Shaping a minibinder against an aldehyde-activating protein

A phenylalanine offers its aromatic ring from a loop of our target, the aldehyde-activating protein of Phenylobacterium, in a site that mixes hydrophobic and charged side chains. Every structure and binding outcome here is computed, and none has been measured.

The target sequence: MDVVSLPQTGGCYCGAIRYSLNAAPLLAYACHCHDCQTRSGSAFGLTVVVRSADVTVSGEPEVVRLANPSGLAIDHNMCPHCRLRVFAVNPKTADYMSLRAGTLDDASWVRPVAQTWVESAIPWAVIPGVRAVAPEDFDFVRLGREWAATAPRFEPA

The starting minibinder, of 90 residues: GSREEELEDLLEELIEKLKNEEGSLEDILNEYIEKLKEYAKDNPDIKELIEKLREMIEEGSSYEDAAIVVMFAENRVAGYSPGFMELPRR

Predicted complex (target, then binder):
Amino acid sequence: MDVVSLPQTGGCYCGAIRYSLNAAPLLAYACHCHDCQTRSGSAFGLTVVVRSADVTVSGEPEVVRLANPSGLAIDHNMCPHCRLRVFAVNPKTADYMSLRAGTLDDASWVRPVAQTWVESAIPWAVIPGVRAVAPEDFDFVRLGREWAATAPRFEPA
Amino acid sequence: GSREEELEDLLEELIEKLKNEEGSLEDILNEYIEKLKEYAKDNPDIKELIEKLREMIEEGSSYEDAAIVVMFAENRVAGYSPGFMELPRR
Repeated sequence: MDVVSLPQTGGCYCGAIRYSLNAAPLLAYACHCHDCQTRSGSAFGLTVVVRSADVTVSGEPEVVRLANPSGLAIDHNMCPHCRLRVFAVNPKTADYMSLRAGTLDDASWVRPVAQTWVESAIPWAVIPGVRAVAPEDFDFVRLGREWAATAPRFEPA
Repeated sequence: GSREEELEDLLEELIEKLKNEEGSLEDILNEYIEKLKEYAKDNPDIKELIEKLREMIEEGSSYEDAAIVVMFAENRVAGYSPGFMELPRR
């Protein structure tokens, strides 16, 4: 997969919330933590991090603000009709957002550069060939460079 | 405010200058490295930040990459999980 056309599109299950990604993502990663398993209802959360300015959203997400034990609050953007979480925003870094890869219409280009919280993983779901990175060692800029070096090229159609 | 509040304000000022490109990358980072040195004496996260910022000057990193690095350090200083990751409670 050498070239991916822009924009890339996605949205919730029922179609009430849609988005358009108009530039290359910053990175993709997988998180095996229990919270990501619970929130996704799956073996891990597969996340595509993007600049908020590169995303156009149609429809009106319902924002649910939930805090973790350290006091960090995340704004979960939910479809009010089908209740799918489409993306998440840390209000302290609102220039960026986290797309759930499964909400993309075509997620086939998504390859995580790293997987984290592997000690919580369902054993068969550990992703072969993807570097395990402890949460305290997650270097966003370095991993973003590594992802970009191996990711497809994103080009306007 | 408190020493922690002063540090957070300093980091937020740095982030803002980087986002607005209020000078060359080298000039912005050198100014704030000097201001941050006082905090590095007893804060290993700030010591690590300073080392990273110096590397970014030498590499000619982008303003955006520098801002991301500072935002991650700000979150660590505040006792939060890294950046915009949804890190777990468990």

The binder lays its fourth helix against target Tyr96, Phe140 and Val141, while its tail loop reaches toward target Asp35. Each design modifies the best so far, called the reference, beginning with this one.

The p.Glu64Asp+p.Asn75Tyr design is predicted to associate less readily than the reference. Binder Glu64 normally reaches target Arg51 and Tyr96, which shorter aspartate may struggle to do. Tyrosine also adds bulk to the same helix, and no reliable pose emerges to separate these effects.

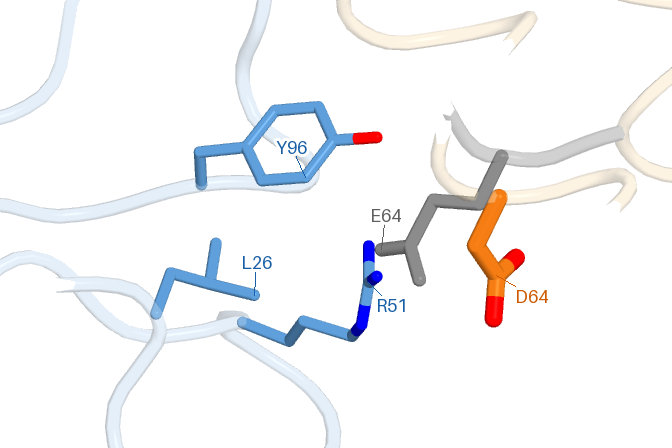
Binder p.Glu64Asp, old side chain gray and new orange, with target Leu26, Arg51 and Tyr96 in blue. These views use one predicted model apiece and draw its polar contacts as dashes; some don't hold up in repeat predictions, and the text doesn't count them.

For p.Phe72Lys+p.Gly83Pro versus the reference, predicted binding is weaker. Lysine replaces a ring resting on target Phe140, and proline restricts the tail's backbone. Either could hurt, but the binder's placement is uncertain.

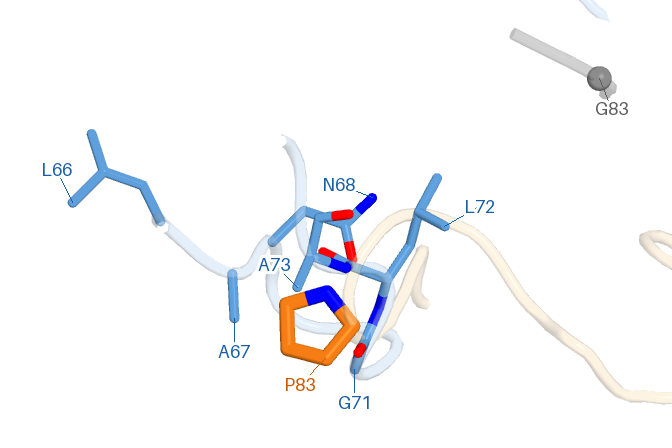
Binder p.Gly83Pro, overlaid on the earlier pose, near target Leu66, Asn68 and Leu72.

The computed effect of p.Ala67Lys+p.Phe72Gln is to stabilize the complex. Where alanine has no steady partner, binder Lys67 forms a salt bridge with target Asp95 and leans on Tyr96. Binder Gln72 still touches target Phe140 and adds hydrogen bonds to the backbone there and at Phe138. Both plausibly help, and both enter the reference.

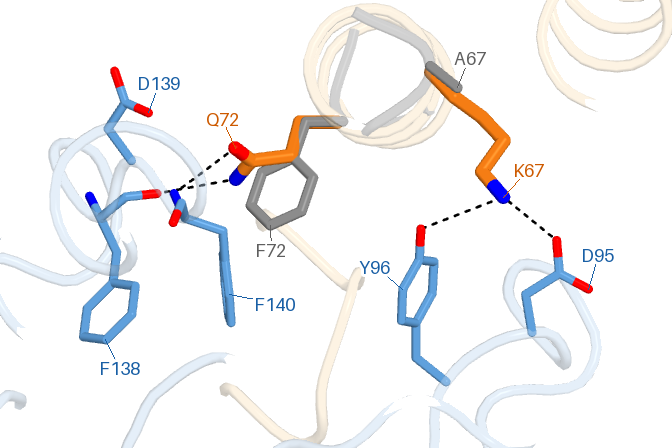
Binder p.Ala67Lys+p.Phe72Gln with target Asp95, Tyr96, Phe138 and Phe140.

Relative to this reference, p.Ile68Val+p.Leu87Phe makes a poorer predicted binder. Valine keeps the helix's contacts with target Tyr96 and Val141. In the tail, leucine lies against target Tyr29, Phe138 and Phe140, whereas phenylalanine settles around Leu66, Leu72 and Ile74. The contacts do not single out a cause.

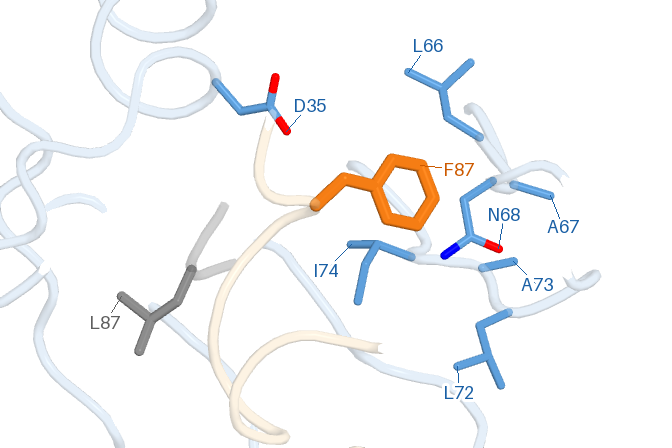
Binder p.Leu87Phe near target Leu66, Leu72 and Ile74, with the old binder overlaid on the new pose.

With p.Lys67Ala+p.Phe84Gly, the binder is expected to associate less readily. Alanine gives up the salt bridge to target Asp95, and glycine removes a tail ring nestled among target Thr93, Tyr96 and Phe140. Lost charge pairing and lost hydrophobic burial may both contribute.

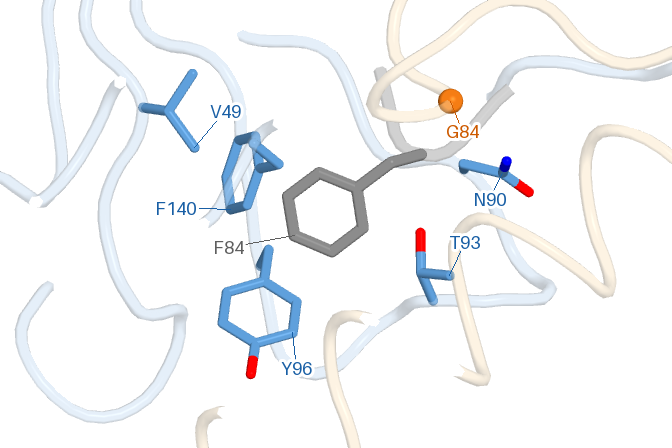
Binder p.Phe84Gly with target Asn90, Thr93, Tyr96 and Phe140.

Against the reference, p.Glu64Ile+p.Glu86Gln gives far weaker modelled binding. The substitutions remove charges that pair binder Glu64 with target Arg51, and binder Glu86 with target Arg39, Arg85 and Arg100. Without a dependable pose, we cannot apportion the loss.

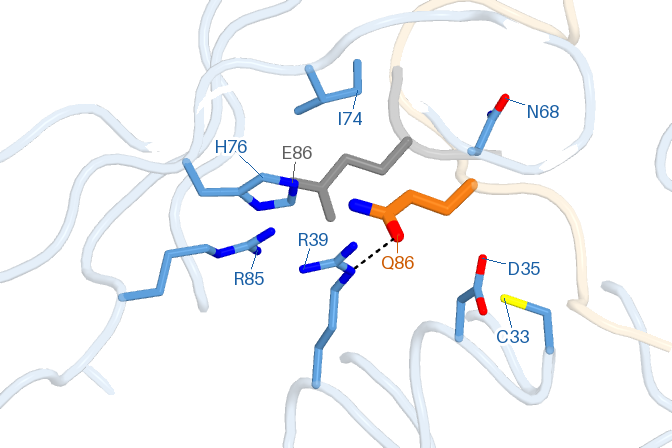
Binder p.Glu86Gln near target Asp35, Arg39 and Arg85.

The pair p.Lys19Leu+p.Glu86Lys is predicted to destabilize the complex greatly. Leucine cannot maintain the first helix's salt bridge to target Asp95, and lysine reverses a charge facing target arginines. Repulsion is plausible, though the new geometry is unresolved.

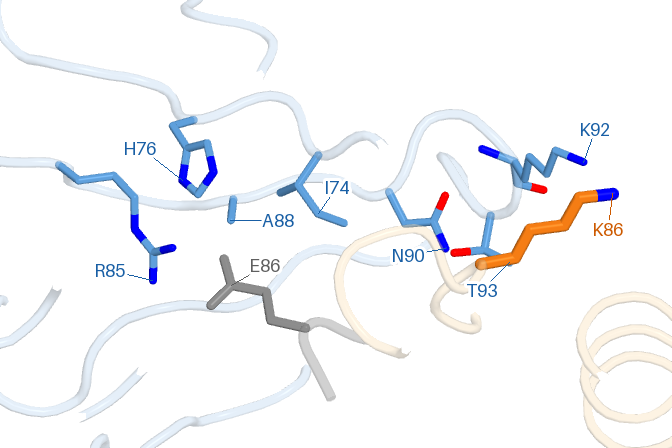
Binder p.Glu86Lys, overlaid on the earlier pose, near target Arg85, Ala88 and Lys92.

Compared with the reference, p.Met71Leu+p.Glu86Asn makes a roughly equivalent predicted binder. On the helix, leucine keeps target Thr93 but loses Tyr96, while asparagine forfeits the tail glutamate's salt bridges and finds no steady partner. Those bridges therefore seem dispensable here, a caution against blaming their loss for earlier results. The reference stays.

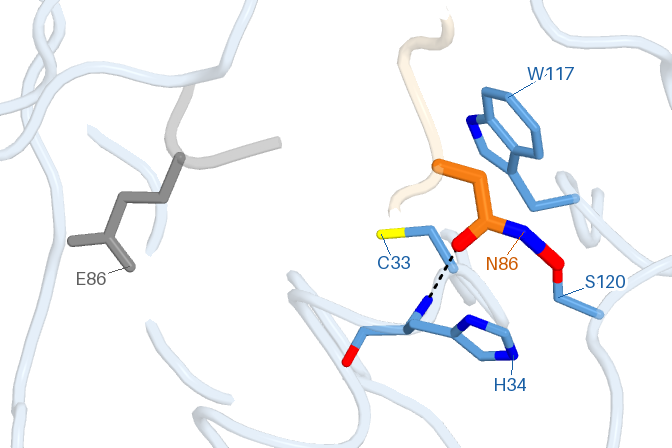
Binder p.Glu86Asn with target Cys33, His34 and Trp117, the old binder overlaid on the new pose.

The p.Gly83Asn design is predicted to associate far more readily. Glycine offers only a backbone hydrogen bond to target Asn90, whereas asparagine hydrogen-bonds to target Tyr29 and rests against Phe138 and Phe140. A small polar side chain probably anchors the flexible tail at the edge of this aromatic patch. This lone substitution earns the credit and joins the reference.

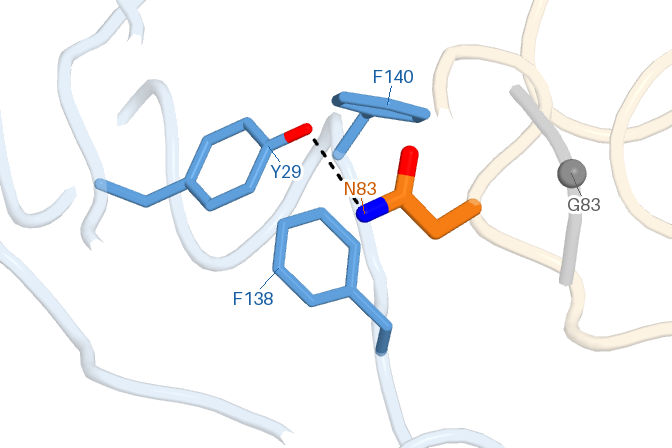
Binder p.Gly83Asn with target Tyr29, Phe138 and Phe140, the old binder overlaid on the new pose.

For p.Asn75Ser+p.Pro82Glu versus the new reference, computed binding is far weaker. Serine loses only a glancing contact with target Leu72. Glutamate exchanges proline's packing against target Glu136 and Phe138 for Pro135, and may loosen the tail while bringing negative charge toward an acidic neighbor.

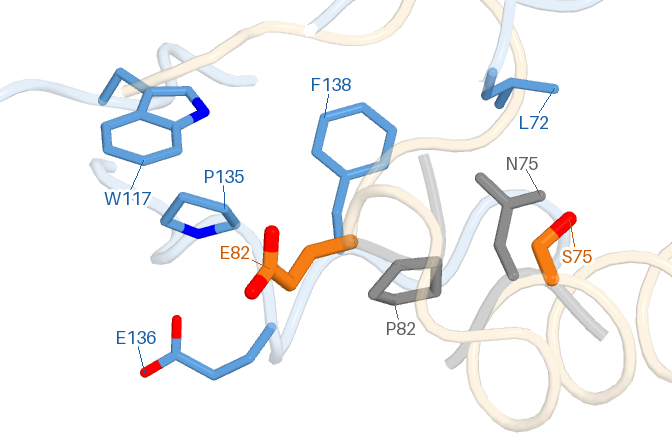
Binder p.Asn75Ser+p.Pro82Glu with target Leu72, Pro135, Glu136 and Phe138.

The modelled effect of p.Gln72Leu+p.Arg89Asn is a large destabilization. Leucine cannot reproduce glutamine's hydrogen bond to the backbone of target Phe140 and merely grazes that residue. Binder Arg89 has no steady partner in this reference, and asparagine only brushes target So70 and Trp117, so suspicion falls on the leucine, without proof.

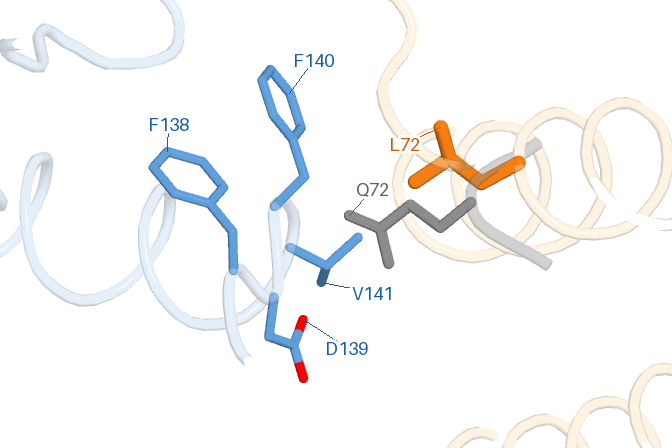
Binder p.Gln72Leu beside target Phe138, Asp139, Phe140 and Val141.

Relative to the reference, p.Pro88Glu yields about as good a predicted binder. Near the tail's end, glutamate keeps proline's contacts with target Cys33 and Trp117, loses Asp35 and gains a hydrogen bond to Trp117. The exchange apparently balances, and the reference is unchanged.

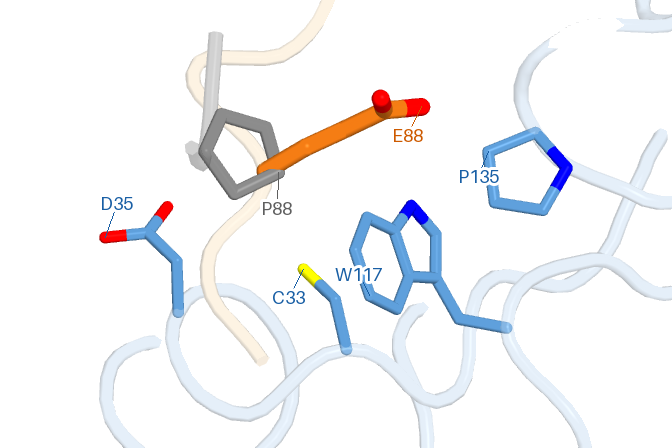
Binder p.Pro88Glu with target Cys33, Asp35 and Trp117.

Carrying p.Glu64Arg+p.Glu86Arg, the binder is expected to associate far less readily. Binder Glu64 pairs with target Arg51, which would likely repel arginine. Binder Glu86 by now hydrogen-bonds to target Tyr29 and touches Cys31, where a long cation may fit poorly. No trustworthy pose confirms either idea.

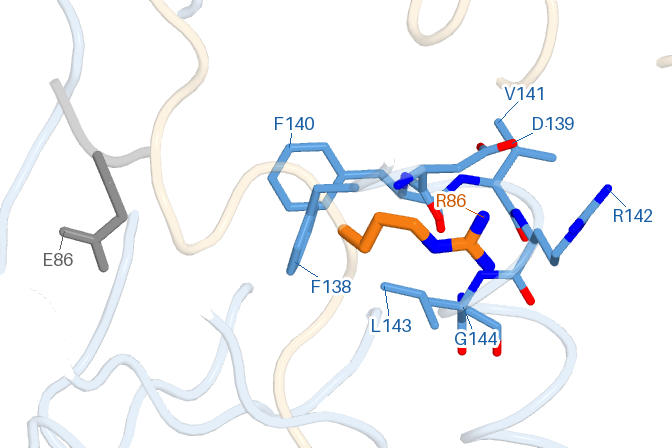
Binder p.Glu86Arg, overlaid on the earlier pose, near target Asp139, Phe140 and Arg142.

Set against the reference, p.Ala78Gly+p.Met85Gln gives much weaker predicted binding. The tail's methionine lies across target Tyr96, Met97, Ser98 and Phe140, and glutamine trades that packing for a hydrogen bond to Thr93, probably a poor bargain. Glycine loses a faint contact with target Leu72 and may also fray the helix.

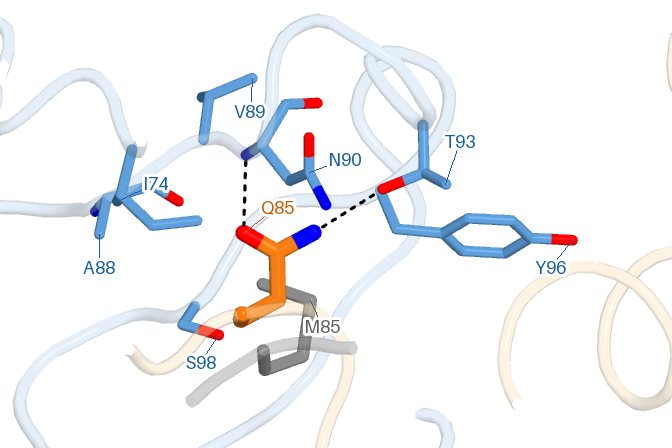
Binder p.Met85Gln near target Thr93, Tyr96 and Ser98.

Together, p.Asn83Ile+p.Arg89Ile are computed to destabilize the complex. Binder Ile83 retains target Phe140 but loses Phe138 and the hydrogen bond to Tyr29, suggesting that asparagine supplies more than bulk. New packing of binder Ile89 against target Asp35 and Asn68 apparently does not compensate.

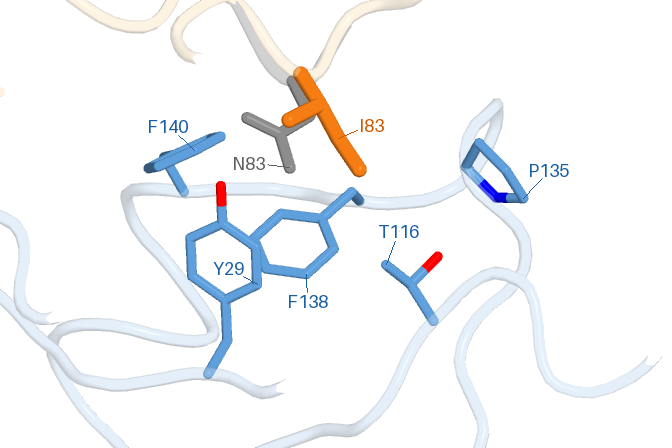
Binder p.Asn83Ile with target Tyr29, Phe138 and Phe140.

Compared with the reference, p.Phe84His makes a far poorer predicted binder. Phenylalanine sits among target Thr93, Tyr96 and Phe140, with its backbone bonded to Asn90. Histidine instead lies by target Cys33 and Cys31, and the pose shifts. The smaller, more polar ring seems unable to hold the hydrophobic patch.

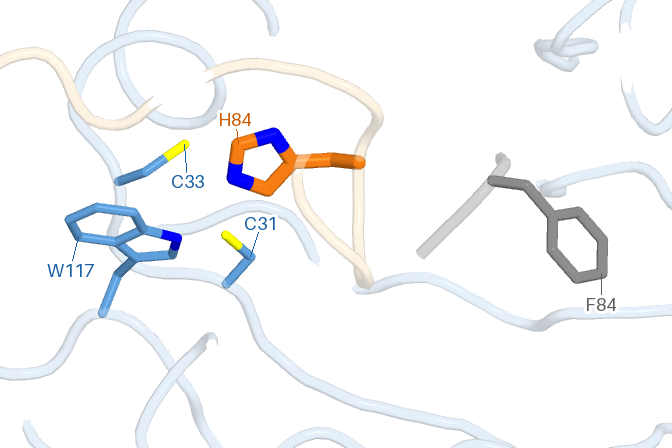
Binder p.Phe84His with target Cys31, Cys33 and Trp117, the old binder overlaid on the new pose.

The p.Tyr80His+p.Pro88Glu design is predicted to associate more readily. Histidine preserves tyrosine's hydrogen bond to target Asn68 and contact with Leu72, and adds a hydrogen bond to Ser70. Glutamate again bonds to target Trp117, and binder Arg89 now pairs its backbone with that of target His34. Since p.Pro88Glu alone is neutral, histidine probably drives the gain, alone or in cooperation with it. Both enter the reference.

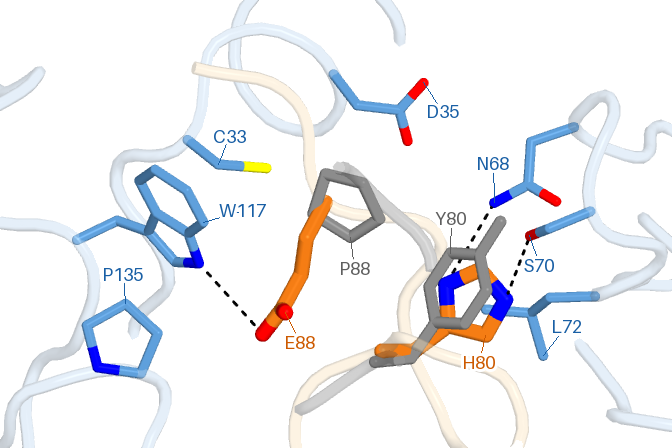
Binder p.Tyr80His+p.Pro88Glu with target Asn68, Ser70, Leu72 and Trp117.

For p.Met85Ile+p.Glu86Gln versus this reference, modelled binding is far weaker. Branched isoleucine keeps only target Ser98 among methionine's partners, while glutamine loses glutamate's hydrogen bonds to target Tyr29 and Thr47. Binder Asn83 also loses its bond to target Tyr29, suggesting that this whole stretch of tail is unsettled.

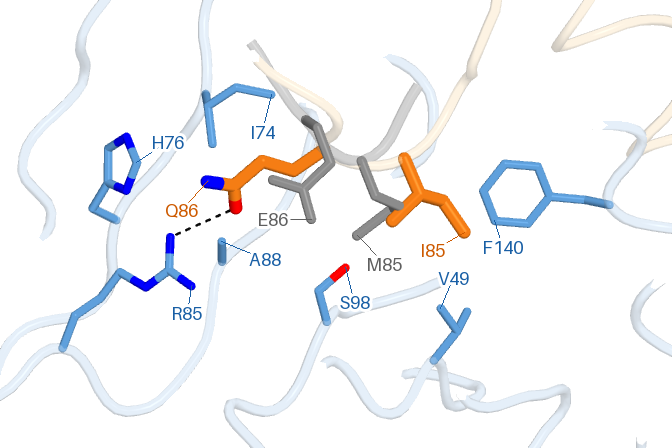
Binder p.Met85Ile+p.Glu86Gln near target Val49, Arg85, Ser98 and Phe140.

The best design overall carries p.Ala67Lys+p.Phe72Gln+p.Tyr80His+p.Gly83Asn+p.Pro88Glu. Its interface is confidently modelled, and its predicted binding is far better than at the start.

Its sequence: GSREEELEDLLEELIEKLKNEEGSLEDILNEYIEKLKEYAKDNPDIKELIEKLREMIEEGSSYEDAKIVVMQAENRVAGHSPNFMELERR

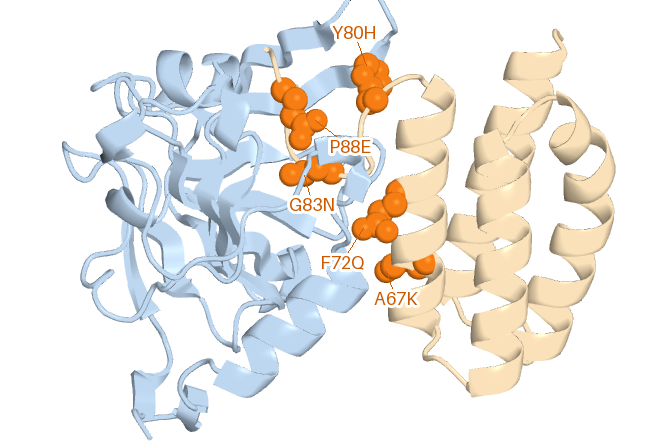
The final complex, target pale blue and binder pale orange, with side chains that differ from the start as orange spheres.

The predictions favor a binder that surrounds target Tyr96 and Phe140 with both helix and tail. The clearest evidence, from single substitutions, supports binder Asn83, which bonds to target Tyr29, and the hydrophobic ring of binder Phe84. Paired substitutions suggest that the tail also benefits from long, unbranched Met85, rigid Pro82 and hydrogen-bonding His80, while its position 88 accepts proline or glutamate. On the helix, they favor acidic Glu64 facing target Arg51, basic Lys67 facing target Asp95, and the amide of Gln72 reaching the target's backbone.

The same predictions argue against smaller or more polar replacements for binder Phe84, and more tentatively against branched or polar ones for binder Met85, aliphatic residues at binder positions 72 and 83, and positive charge at binder positions 64 and 86.